Engineer: A glutamate near the C-terminus of our target, a DUF2187 family protein from Bacillaceae, draws both hydrogen bonds and a salt bridge from the starting antibody Fv.

The target is: MRRVRASIGNHILFKRNGHNILGYVVIVRQNSVVVKIRRDIAERLKYKNEFTVVNHNNYEIIIEKGTVA

The starting Fv is: VH: QVQLVQSGAEVKKPGSSVKVSCKASGGTFNEFIISWVRQAPGQGLEWMGWILPIDGYQNYAQKFQGRVIITADESSNTAYMELNSLKSEDTAVYYCAKSILWRIKSRGVFRFELNFIWGQGTMVTVSS VL: DIVLTQTPLSLPVSLGDQASISCRSSQSIQGSNGNNYLHWYLQKPGQSPKLLIYKASNRASGVPDRFSGSGSGTDFTLKISRVEAEDLGVYFCSQYGPFGPETFGAGTKLELK

This is the structural model for those sequences.
């Protein structure tokens, strides 16, 4: 496996409309994750809610030092 | 220990551009996020954007979108902030800051710890 | 954007007093991992900001234990148990979880009566 897949509770960094966005993983699907993003960012992107779907190939997993994944 | 050293003060005319440099020493530059923050005289702090040099990830604050260009040169361990179409309201001290300490990129994973190292600031004065 | 509201904006003290500064966020800044990405800085005249407290309650290296931070979610407090002359200046709170837009409170000036 070349790319580590995010788990529920991880943060990810992904791109939308030219912006790099931090998301919190709430669901892991076969090809993607569902993430929660900051409310103010969701409003700026004109999303109906704070959730969006990101393909496993389109994010970086973000781990704070001392965090167990 | 990483230190951030910025270029010297600048005086600019309205409508021109300024490019402030921020040189990192004492560590691996390309594994740090470099943020830019400004402070108008007597005012609070205003975030402008950031760059992660190694992968070219960056964000700009909405207020500065289209006017600011943040870049990095890994070979010289230097980040740059260029602000275009200067106005008198852009008179401020401009700081670079390292706000994320380091990464270990392995199979799509960044590891980080917060770091709060600030450059000494660069005064930019915009006047006729 | 997340708005940080500091109170008071000016805090006159005598040396040796206890001081308390509040920072309130317009939305929760508590991350899923339980961390509150709320940070406190002191800026002295002519200097860049210097970190005092990170993630609500952690003292930065070299910061005396008379400084303490507390709070979670939207309400945060910085306390100084006995103010010393070197503590005078402007205190800012900041919210910065990685990669999001960073915002700052307007500042609290700690000054002698």
């Amino acid at each position: 496996m070349r790319r580590v897949r995010a788990s529920i509770g991880n943060h990810i960094l992904f791109k939308r409309n030219g912006h790099n966005i931090l998301g919190y993983v709430v669901i892991v699907r076969q090809n993607s994750v569902v993430v929660k993003i900051r409310r103010d960012i969701a409003e700026r992107l004109k999303y109906k809610n704070e959730f969006t779907v990101v393909n496993h190939n389109n994010y970086e997993i973000i781990i704070e030092k001392g965090t167990v994944a | 220990q990483v230190q951030l050293v910025q270029s010297g003060a600048e005086v600019k005319k309205p409508g021109s551009s300024v490019k402030v440099s921020c040189k990192a020493s004492g560590g691996t530059f390309n594994e740090f996020i470099i943020s830019w923050v400004r402070q108008a005289p007597g005012q609070g702090l205003e975030w402008m954007g950031w760059i992660l040099p190694i992968d070219g990830y960056q964000n700009y604050a909405q207020k500065f979108q289209g006017r600011v260009i943040i870049t990095a040169d890994e070979s010289s361990n230097t980040a740059y902030m260029e602000l275009n179409s200067l106005k008198s309201e852009d008179t401020a001290v401009y700081y670079c800051a390292k706000s994320i300490l380091w990464r270990i990129k392995s199979r799509g994973v960044f590891r980080f710890e917060l770091n709060f190292i600030w450059g000494q600031g660069t005064m930019v004065t915009v006047s006729s | 954007d997340i708005v940080l509201t500091q109170t008071p904006l000016s805090l006159p003290v005598s040396l040796g007093d206890q001081a308390s500064i509040s920072c309130r966020s317009s939305q929760s800044i508590q991350g899923s991992n339980g961390n509150n990405y709320l940070h406190w800085y002191l800026q002295k005249p002519g200097q860049s900001p210097k970190l005092l407290i990170y993630k609500a309650s952690n003292r930065a290296s070299g910061v005396p234990d008379r400084f303490s931070g507390s709070g979670s979610g939207t309400d945060f407090t910085l306390k100084i148990s006995r103010v010393e002359a070197e503590d005078l200046g402007v205190y800012f709170c900041s919210q910065y979880g990685p990669f999001g837009p960073e915002t700052f409170g307007a500042g609290t000036k700690l000054e002698l009566k």

How do they meet?

Analyst: Every structure and outcome here comes from a prediction model, with no experimental check. Numbering is sequential along each chain; HC and LC mark the antibody's heavy and light chains, and unmarked residues are the target's. That glutamate is Glu64, on a strand that pairs with the CDR-H3 backbone, while CDR-H2 and CDR-L3 lie against Leu13, Asn20 and Leu22.

Engineer: HC Val109 packs against Val4, Ile61 and Ile63. Would HC V109I bind better or worse than the parent sequence?

Analyst: Worse, by prediction, with no reliable pose. The extra methyl may crowd a snug hydrophobic spot.

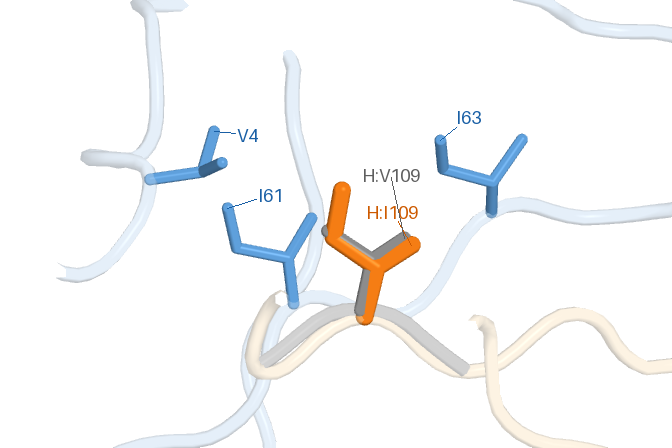
HC V109I beside Val4, Ile61 and Ile63, with the old side chain gray, the new one orange and target residues blue. Here and below, any dashes link polar atoms that lie close in one sampled model; the discussion ignores those that don't recur across predictions.

Engineer: HC Tyr57 rests on Leu13 and Asn20. How does HC Y57D compare?

Analyst: Predicted binding is far worse, and the pose is uncertain. A short, charged aspartate probably cannot replace the ring's packing.

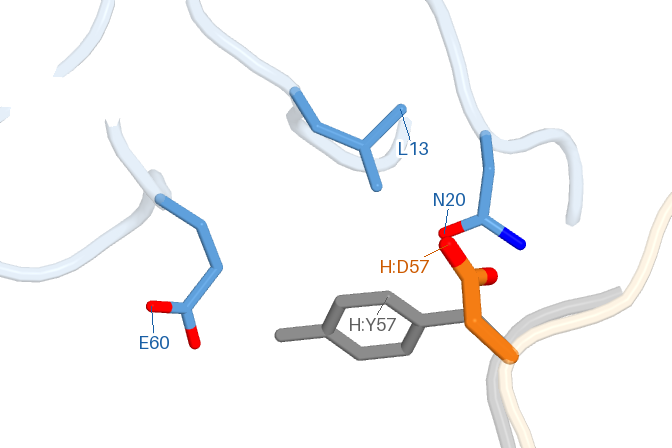
HC Y57D, overlaid on the parent pose, with Leu13, Asn20 and Glu60.

Engineer: LC Asn35 hydrogen-bonds to Glu64. LC N35K would impair recognition: true?

Analyst: True, severely so in the model, which finds no convincing pose. Lysine complements the charge but may be too long here.

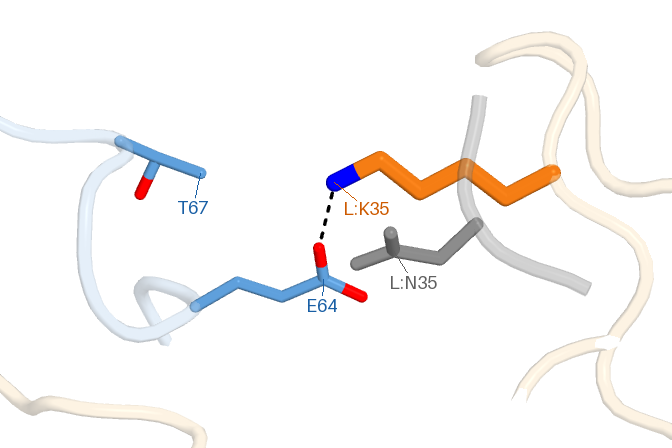
LC N35K near Glu64 and Thr67.

Engineer: Next is HC D55A/F110Y/R111Y with LC F99L. HC Asp55 has no steady contact. HC Phe110 packs on Glu60 and Ile62, HC Arg111 on Ile63, and LC Phe99 on Leu13 and Leu22. Better or worse?

Analyst: Far better, as predicted, so this mutant becomes the parent sequence. The pose shifts. HC Tyr110 adds Leu13 and keeps its backbone bonds to Ile61 and Ile63, HC Tyr111 adds Lys65, and LC Leu99 fits against His11, Leu22 and Ile62. HC Ala55 grazes Leu13, Asn20 and Leu22, while HC Ile54 and HC Tyr57 gain contacts there. Improved nonpolar packing may outweigh the lost salt bridge from HC Glu113 to Lys65, but no single replacement can be credited.

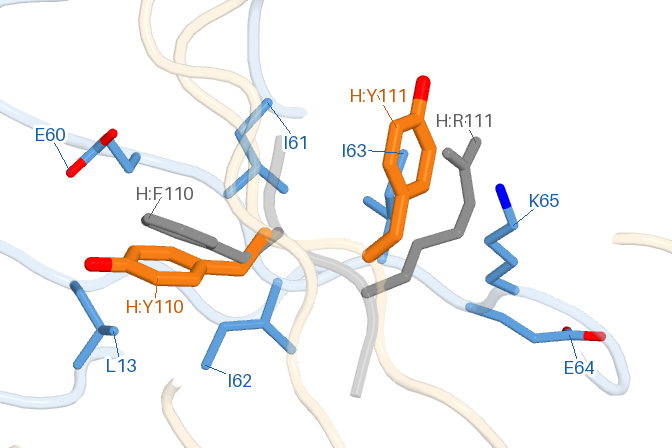
HC F110Y/R111Y with Leu13 and Glu60 through Lys65.

Engineer: Consider HC L101Y/R107Q/F112Q with LC L99F. HC Leu101 grazes Ile62, and HC Arg107 lies on Met1 and Val4. HC Phe112 packs on Ile62, as does LC Leu99. How does it compare?

Analyst: It is expected to bind far worse, and has no dependable pose. Losing the ring over Ile62 is one possible cause among several.

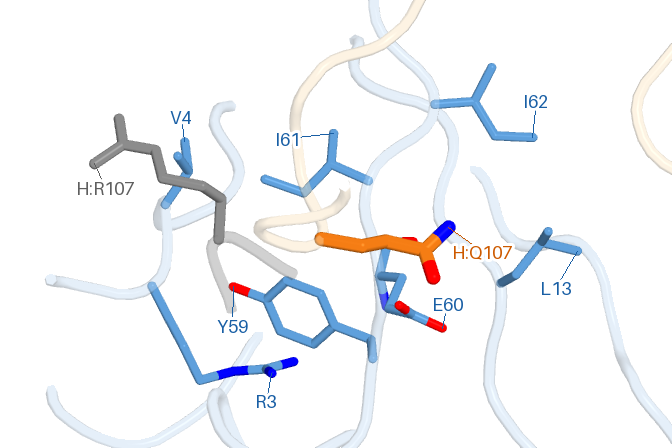
HC R107Q, overlaid on the parent pose, with Arg3, Val4 and Tyr59 through Ile62.

Engineer: HC Gly56 brushes Arg38, and HC Tyr57 now packs on Leu22, Arg38 and Ile41, hydrogen-bonding to the Leu22 backbone. HC Tyr111 covers Ile63 and Lys65; LC Leu99 meets His11, Leu22 and Ile62. Would HC G56A/Y57L/Y111F with LC L99K impair recognition?

Analyst: Yes, heavily, by prediction, and no clear pose emerges. Lysine in a largely nonpolar patch looks costly, though the lost tyrosines may contribute.

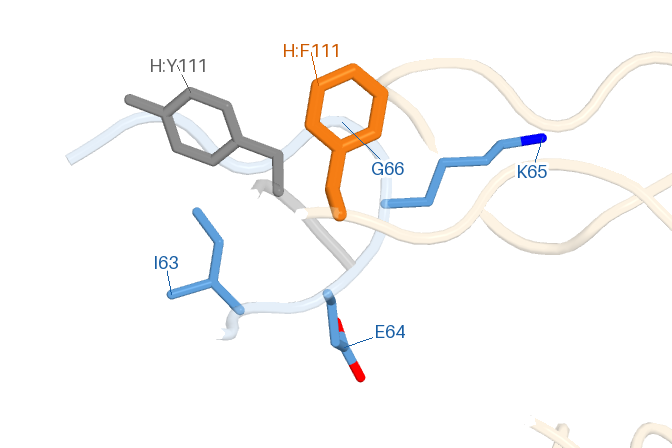
HC Y111F with Ile63 through Gly66.

Engineer: With HC Tyr57 now on Leu22, Arg38 and Ile41, is HC Y57D alone better or worse?

Analyst: Far worse in the model. The aspartate hydrogen-bonds to the Asn20 backbone, but the pose moves, breaking the HC Ile54 bond to Asn20 and the HC Arg103 salt bridge to Glu60. The ring seems to help seat the antibody.

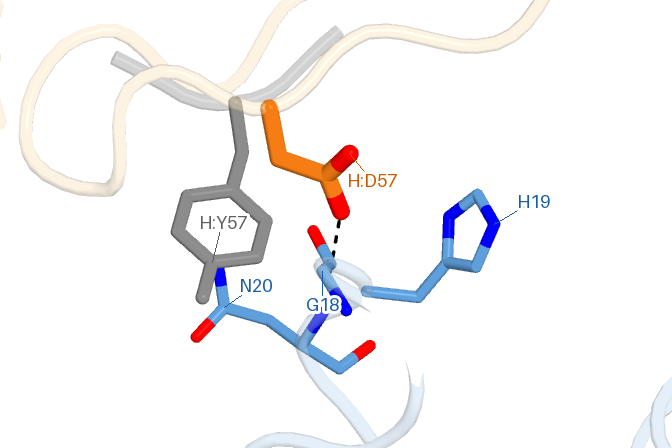
HC Y57D with Gly18, His19 and Asn20, the parent overlaid on the new pose.

Engineer: HC Tyr110 packs on Leu13, Glu60 and Ile62, and LC Tyr37 hydrogen-bonds to Glu64. LC Tyr54 and LC Ser61 have no steady contacts. How does HC Y110R with LC Y37F/Y54F/S61H compare?

Analyst: Computed binding is worse. HC Arg110 keeps those contacts and adds a salt bridge to Glu60, but LC Phe37 cannot hydrogen-bond, and the other new residues stay clear of the target. HC Ile54 leaves Leu13 and LC Leu99 leaves Ile62. The new charge pair apparently cannot cover these losses.

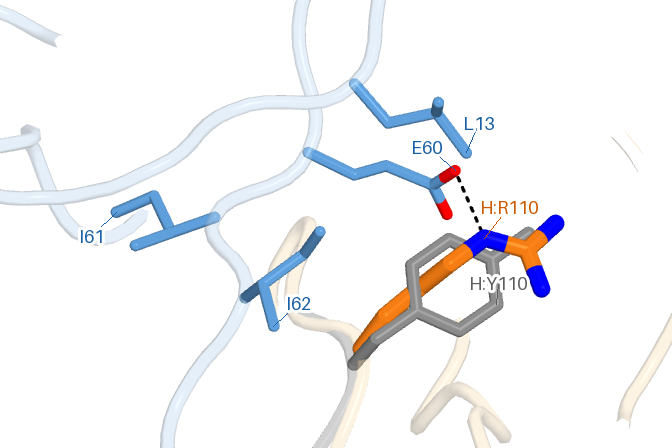
HC Y110R with Leu13 and Glu60 through Ile62.

Engineer: HC Ile54 packs on Leu13 and bonds through its backbone to Asn20. HC Glu113, LC Tyr54 and LC Ala60 lack steady contacts. HC I54P/E113G with LC Y54F/A60N would impair recognition: true?

Analyst: True, with a large predicted loss and no trustworthy pose. Proline might distort CDR-H2 and glycine might loosen CDR-H3; their effects cannot be separated.

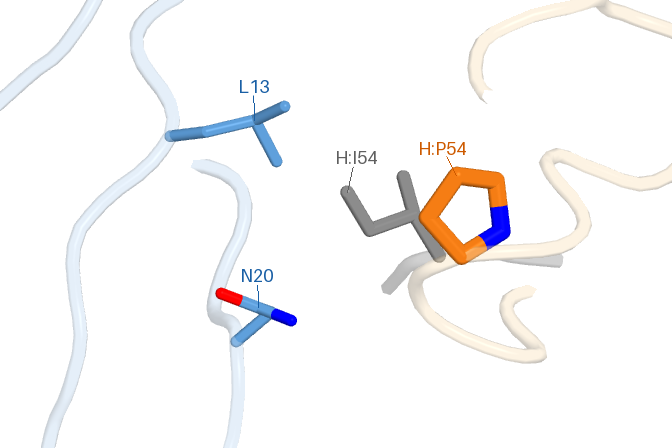
HC I54P, overlaid on the parent pose, with Leu13 and Asn20.

Engineer: Take HC L101F/S106G/Y110W with LC L99K. HC Leu101 skims Ile62 and HC Ser106 skims Met1 through Arg3, while HC Tyr110 and LC Leu99 both pack on Ile62. Better or worse?

Analyst: Far worse, the model says, without settling on a pose. The larger rings may crowd Ile62, and lysine again puts charge in a nonpolar patch.

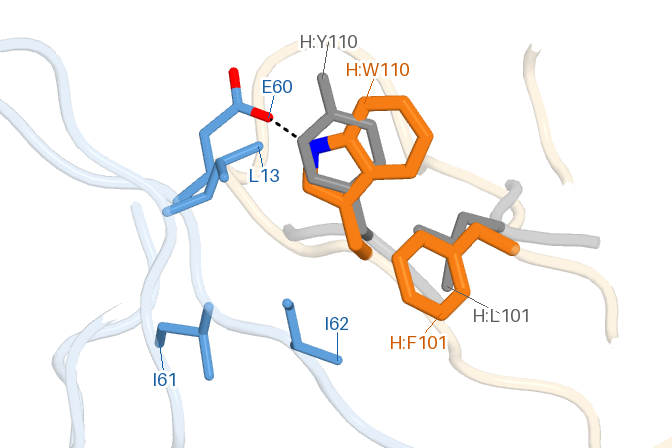
HC Y110W/L101F with Leu13 and Glu60 through Ile62.

Engineer: HC Ile54 touches Leu13 and Asn20, HC Arg107 and HC Gly108 pair backbones with Val4 and Ile61 respectively, and HC Glu113 has no steady partner. How does HC I54T/R107Y/G108D/E113W compare?

Analyst: Predicted binding is much worse, with no credible pose. Aspartate could strain the glycine's backbone or repel Glu60, but it is not tested alone.

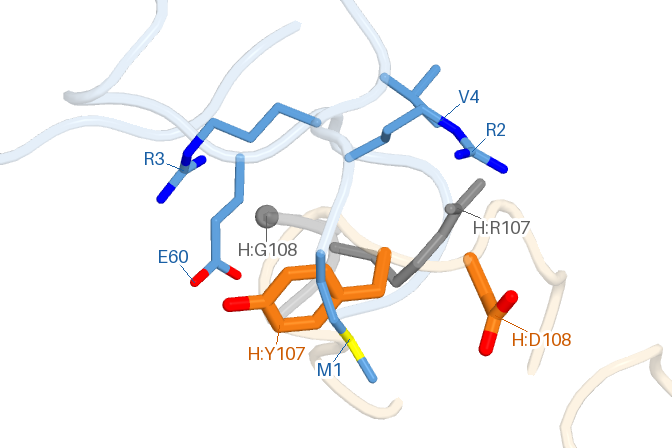
HC R107Y/G108D with Met1 through Val4 and Glu60.

Engineer: LC Leu99 sits against His11, Leu22 and Ile62. Would LC L99S impair recognition?

Analyst: Yes, sharply, as modelled. Serine leaves that patch and only brushes Lys65. HC Tyr111 loses Lys65, and LC Asn35 and LC Tyr37 lose their hydrogen bonds to Glu64. Nonpolar bulk here probably steadies the neighbouring contacts.

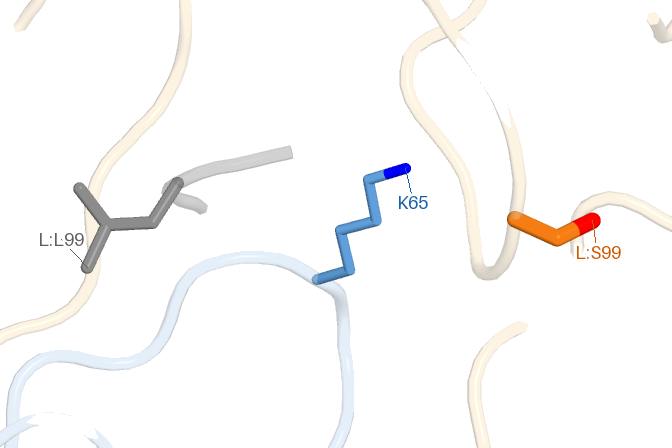
LC L99S with Lys65, the parent overlaid on the new pose.

Engineer: Now HC I54V/G56R/R103S/Y111K. HC Ile54 contacts Leu13 and Asn20, HC Gly56 grazes Arg38, HC Arg103 forms a salt bridge with Glu60, and HC Tyr111 covers Ile63 and Lys65. Better or worse?

Analyst: Far worse, by prediction. HC Val54 holds its contacts, and HC Arg56 and HC Gln58 gain hydrogen bonds to Arg38. However, HC Ser103 loses Glu60 and HC Lys111 keeps only Ile63. Those losses may dominate, perhaps along with repulsion from Lys65.

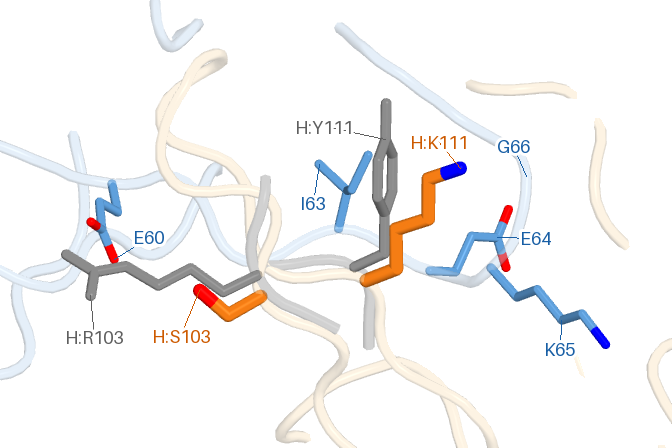
HC Y111K/R103S with Glu60 and Ile63 through Gly66.

Engineer: HC Ala55 lightly touches Leu13, Asn20 and Leu22. How does HC A55Y compare?

Analyst: It is expected to bind far worse. Tyrosine finds no steady contact, the pose shifts, HC Ile54 loses Leu13 and Asn20, and LC Leu99 loses His11. A small residue probably lets CDR-H2 approach closely.

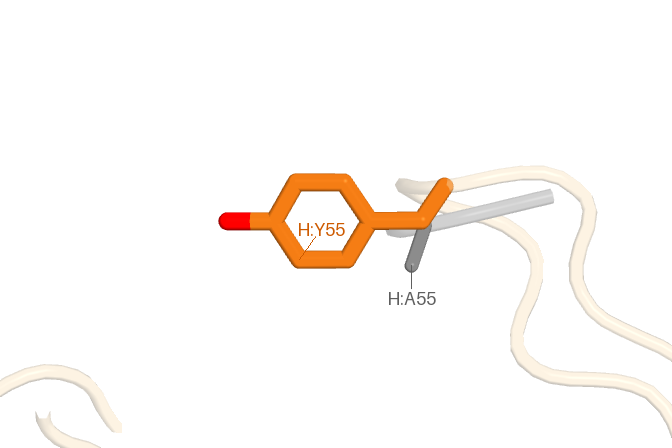
HC A55Y, the parent overlaid on the new pose, with no target residue near enough to draw.

Engineer: HC Ile54 packs on Leu13, HC Arg107 on Met1 and Val4, HC Leu114 on Glu64, and LC Leu99 on His11, Leu22 and Ile62. HC I54V/R107K/L114K with LC L99F would impair recognition: true?

Analyst: True, predicted recognition falls. HC Val54 and LC Phe99 preserve their contacts, but HC Lys107 loses Met1 and HC Lys114 has no steady partner. Glu64 also loses its bonds to LC Asn35 and LC Lys55, which may outweigh new packing on Ile62 and Lys65.

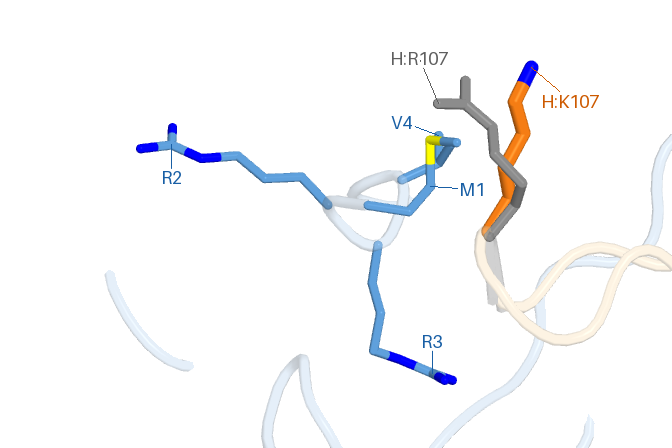
HC R107K with Met1 through Val4.

Engineer: HC Phe112 packs on Ile62 and pairs its backbone with Ile63 and Lys65. Is HC F112Y better or worse?

Analyst: Better in the model, making this mutant the parent sequence. Tyrosine keeps those contacts and extends its packing to Ile63 and Glu64, although LC Asn35 loses its hydrogen bond. Broader coverage of the strand likely explains the gain.

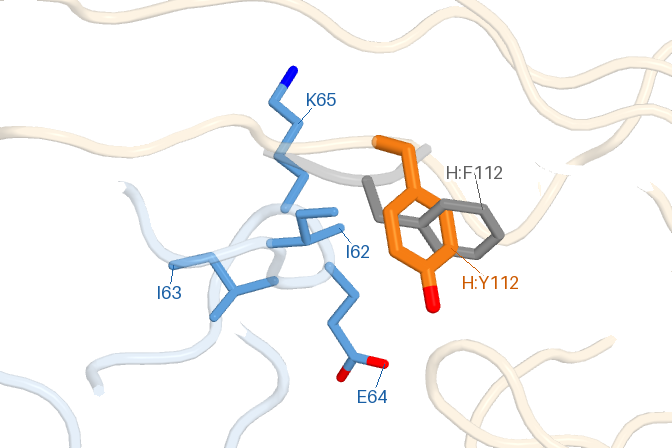
HC F112Y with Ile62 through Lys65.

Engineer: HC Gln58 makes a backbone hydrogen bond to Arg38. How does HC Q58T compare?

Analyst: Computed binding is far worse. That bond disappears, and HC Leu52 comes off Leu22. Threonine's branching near the backbone may reshape CDR-H2.

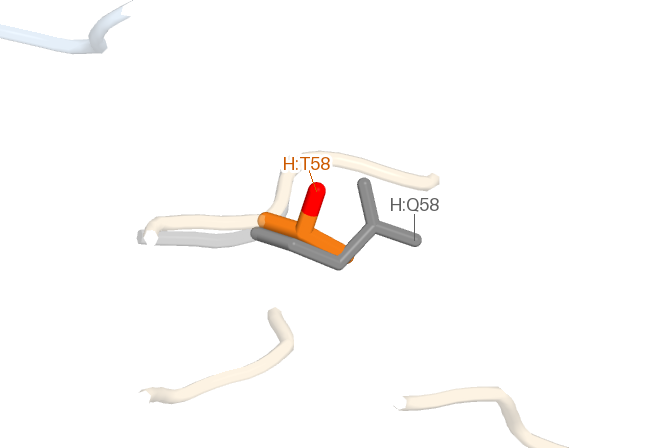
HC Q58T, the parent overlaid on the new pose, with no target residue near enough to draw.

Engineer: In this parent sequence, HC Tyr57 packs on Leu22 and Arg38. Would HC Y57D impair recognition?

Analyst: Yes, greatly, by prediction. Aspartate hydrogen-bonds to Asn20 and the pose shifts. CDR-H3 gains contacts with Ile61, Glu64 and Gly66, but HC Leu52 loses Leu22, HC Ile54 loses Asn20 and HC Arg103 loses Glu60. Again, a polar bond seems a poor substitute for the ring.

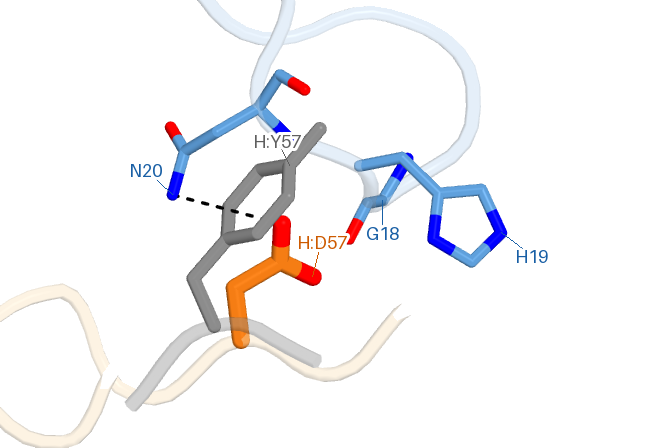
HC Y57D with Gly18, His19 and Asn20, the parent overlaid on the new pose.

Engineer: Which design comes out best?

Analyst: HC D55A/F110Y/R111Y/F112Y with LC F99L, which has a confidently modelled interface and is predicted to bind far better than the start.

Its sequence is: VH: QVQLVQSGAEVKKPGSSVKVSCKASGGTFNEFIISWVRQAPGQGLEWMGWILPIAGYQNYAQKFQGRVIITADESSNTAYMELNSLKSEDTAVYYCAKSILWRIKSRGVYYYELNFIWGQGTMVTVSS VL: DIVLTQTPLSLPVSLGDQASISCRSSQSIQGSNGNNYLHWYLQKPGQSPKLLIYKASNRASGVPDRFSGSGSGTDFTLKISRVEAEDLGVYFCSQYGPLGPETFGAGTKLELK

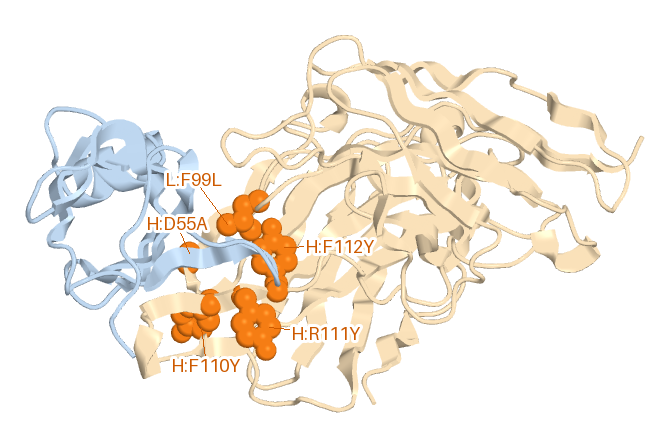
The final complex, target pale blue and antibody pale orange, with side chains changed from the start as orange spheres.

Engineer: What does this target want from a binder?

Analyst: The predictions favor CDR-H3 pairing its backbone with Val4, Ile61, Ile63 and Lys65, with valine at HC 109 and tyrosines at HC 110 through 112 covering the strand. Around Leu13, Leu22 and Ile62 they favor nonpolar packing from HC Ile54, HC Tyr57 and LC Leu99, with a small residue at HC 55 and glutamine at HC 58 beside Arg38.

The best design also pairs Glu60 with HC Arg103, Glu64 with LC Tyr37 and LC Lys55, and Lys65 with HC Glu113, though none of these is tested alone. The predictions disfavor extra bulk at HC 55 or 109, aspartate at HC 57, threonine at HC 58, lysine at LC 35, and small polar or charged residues at LC 99. A new hydrogen bond or salt bridge does not appear to pay for disturbed packing.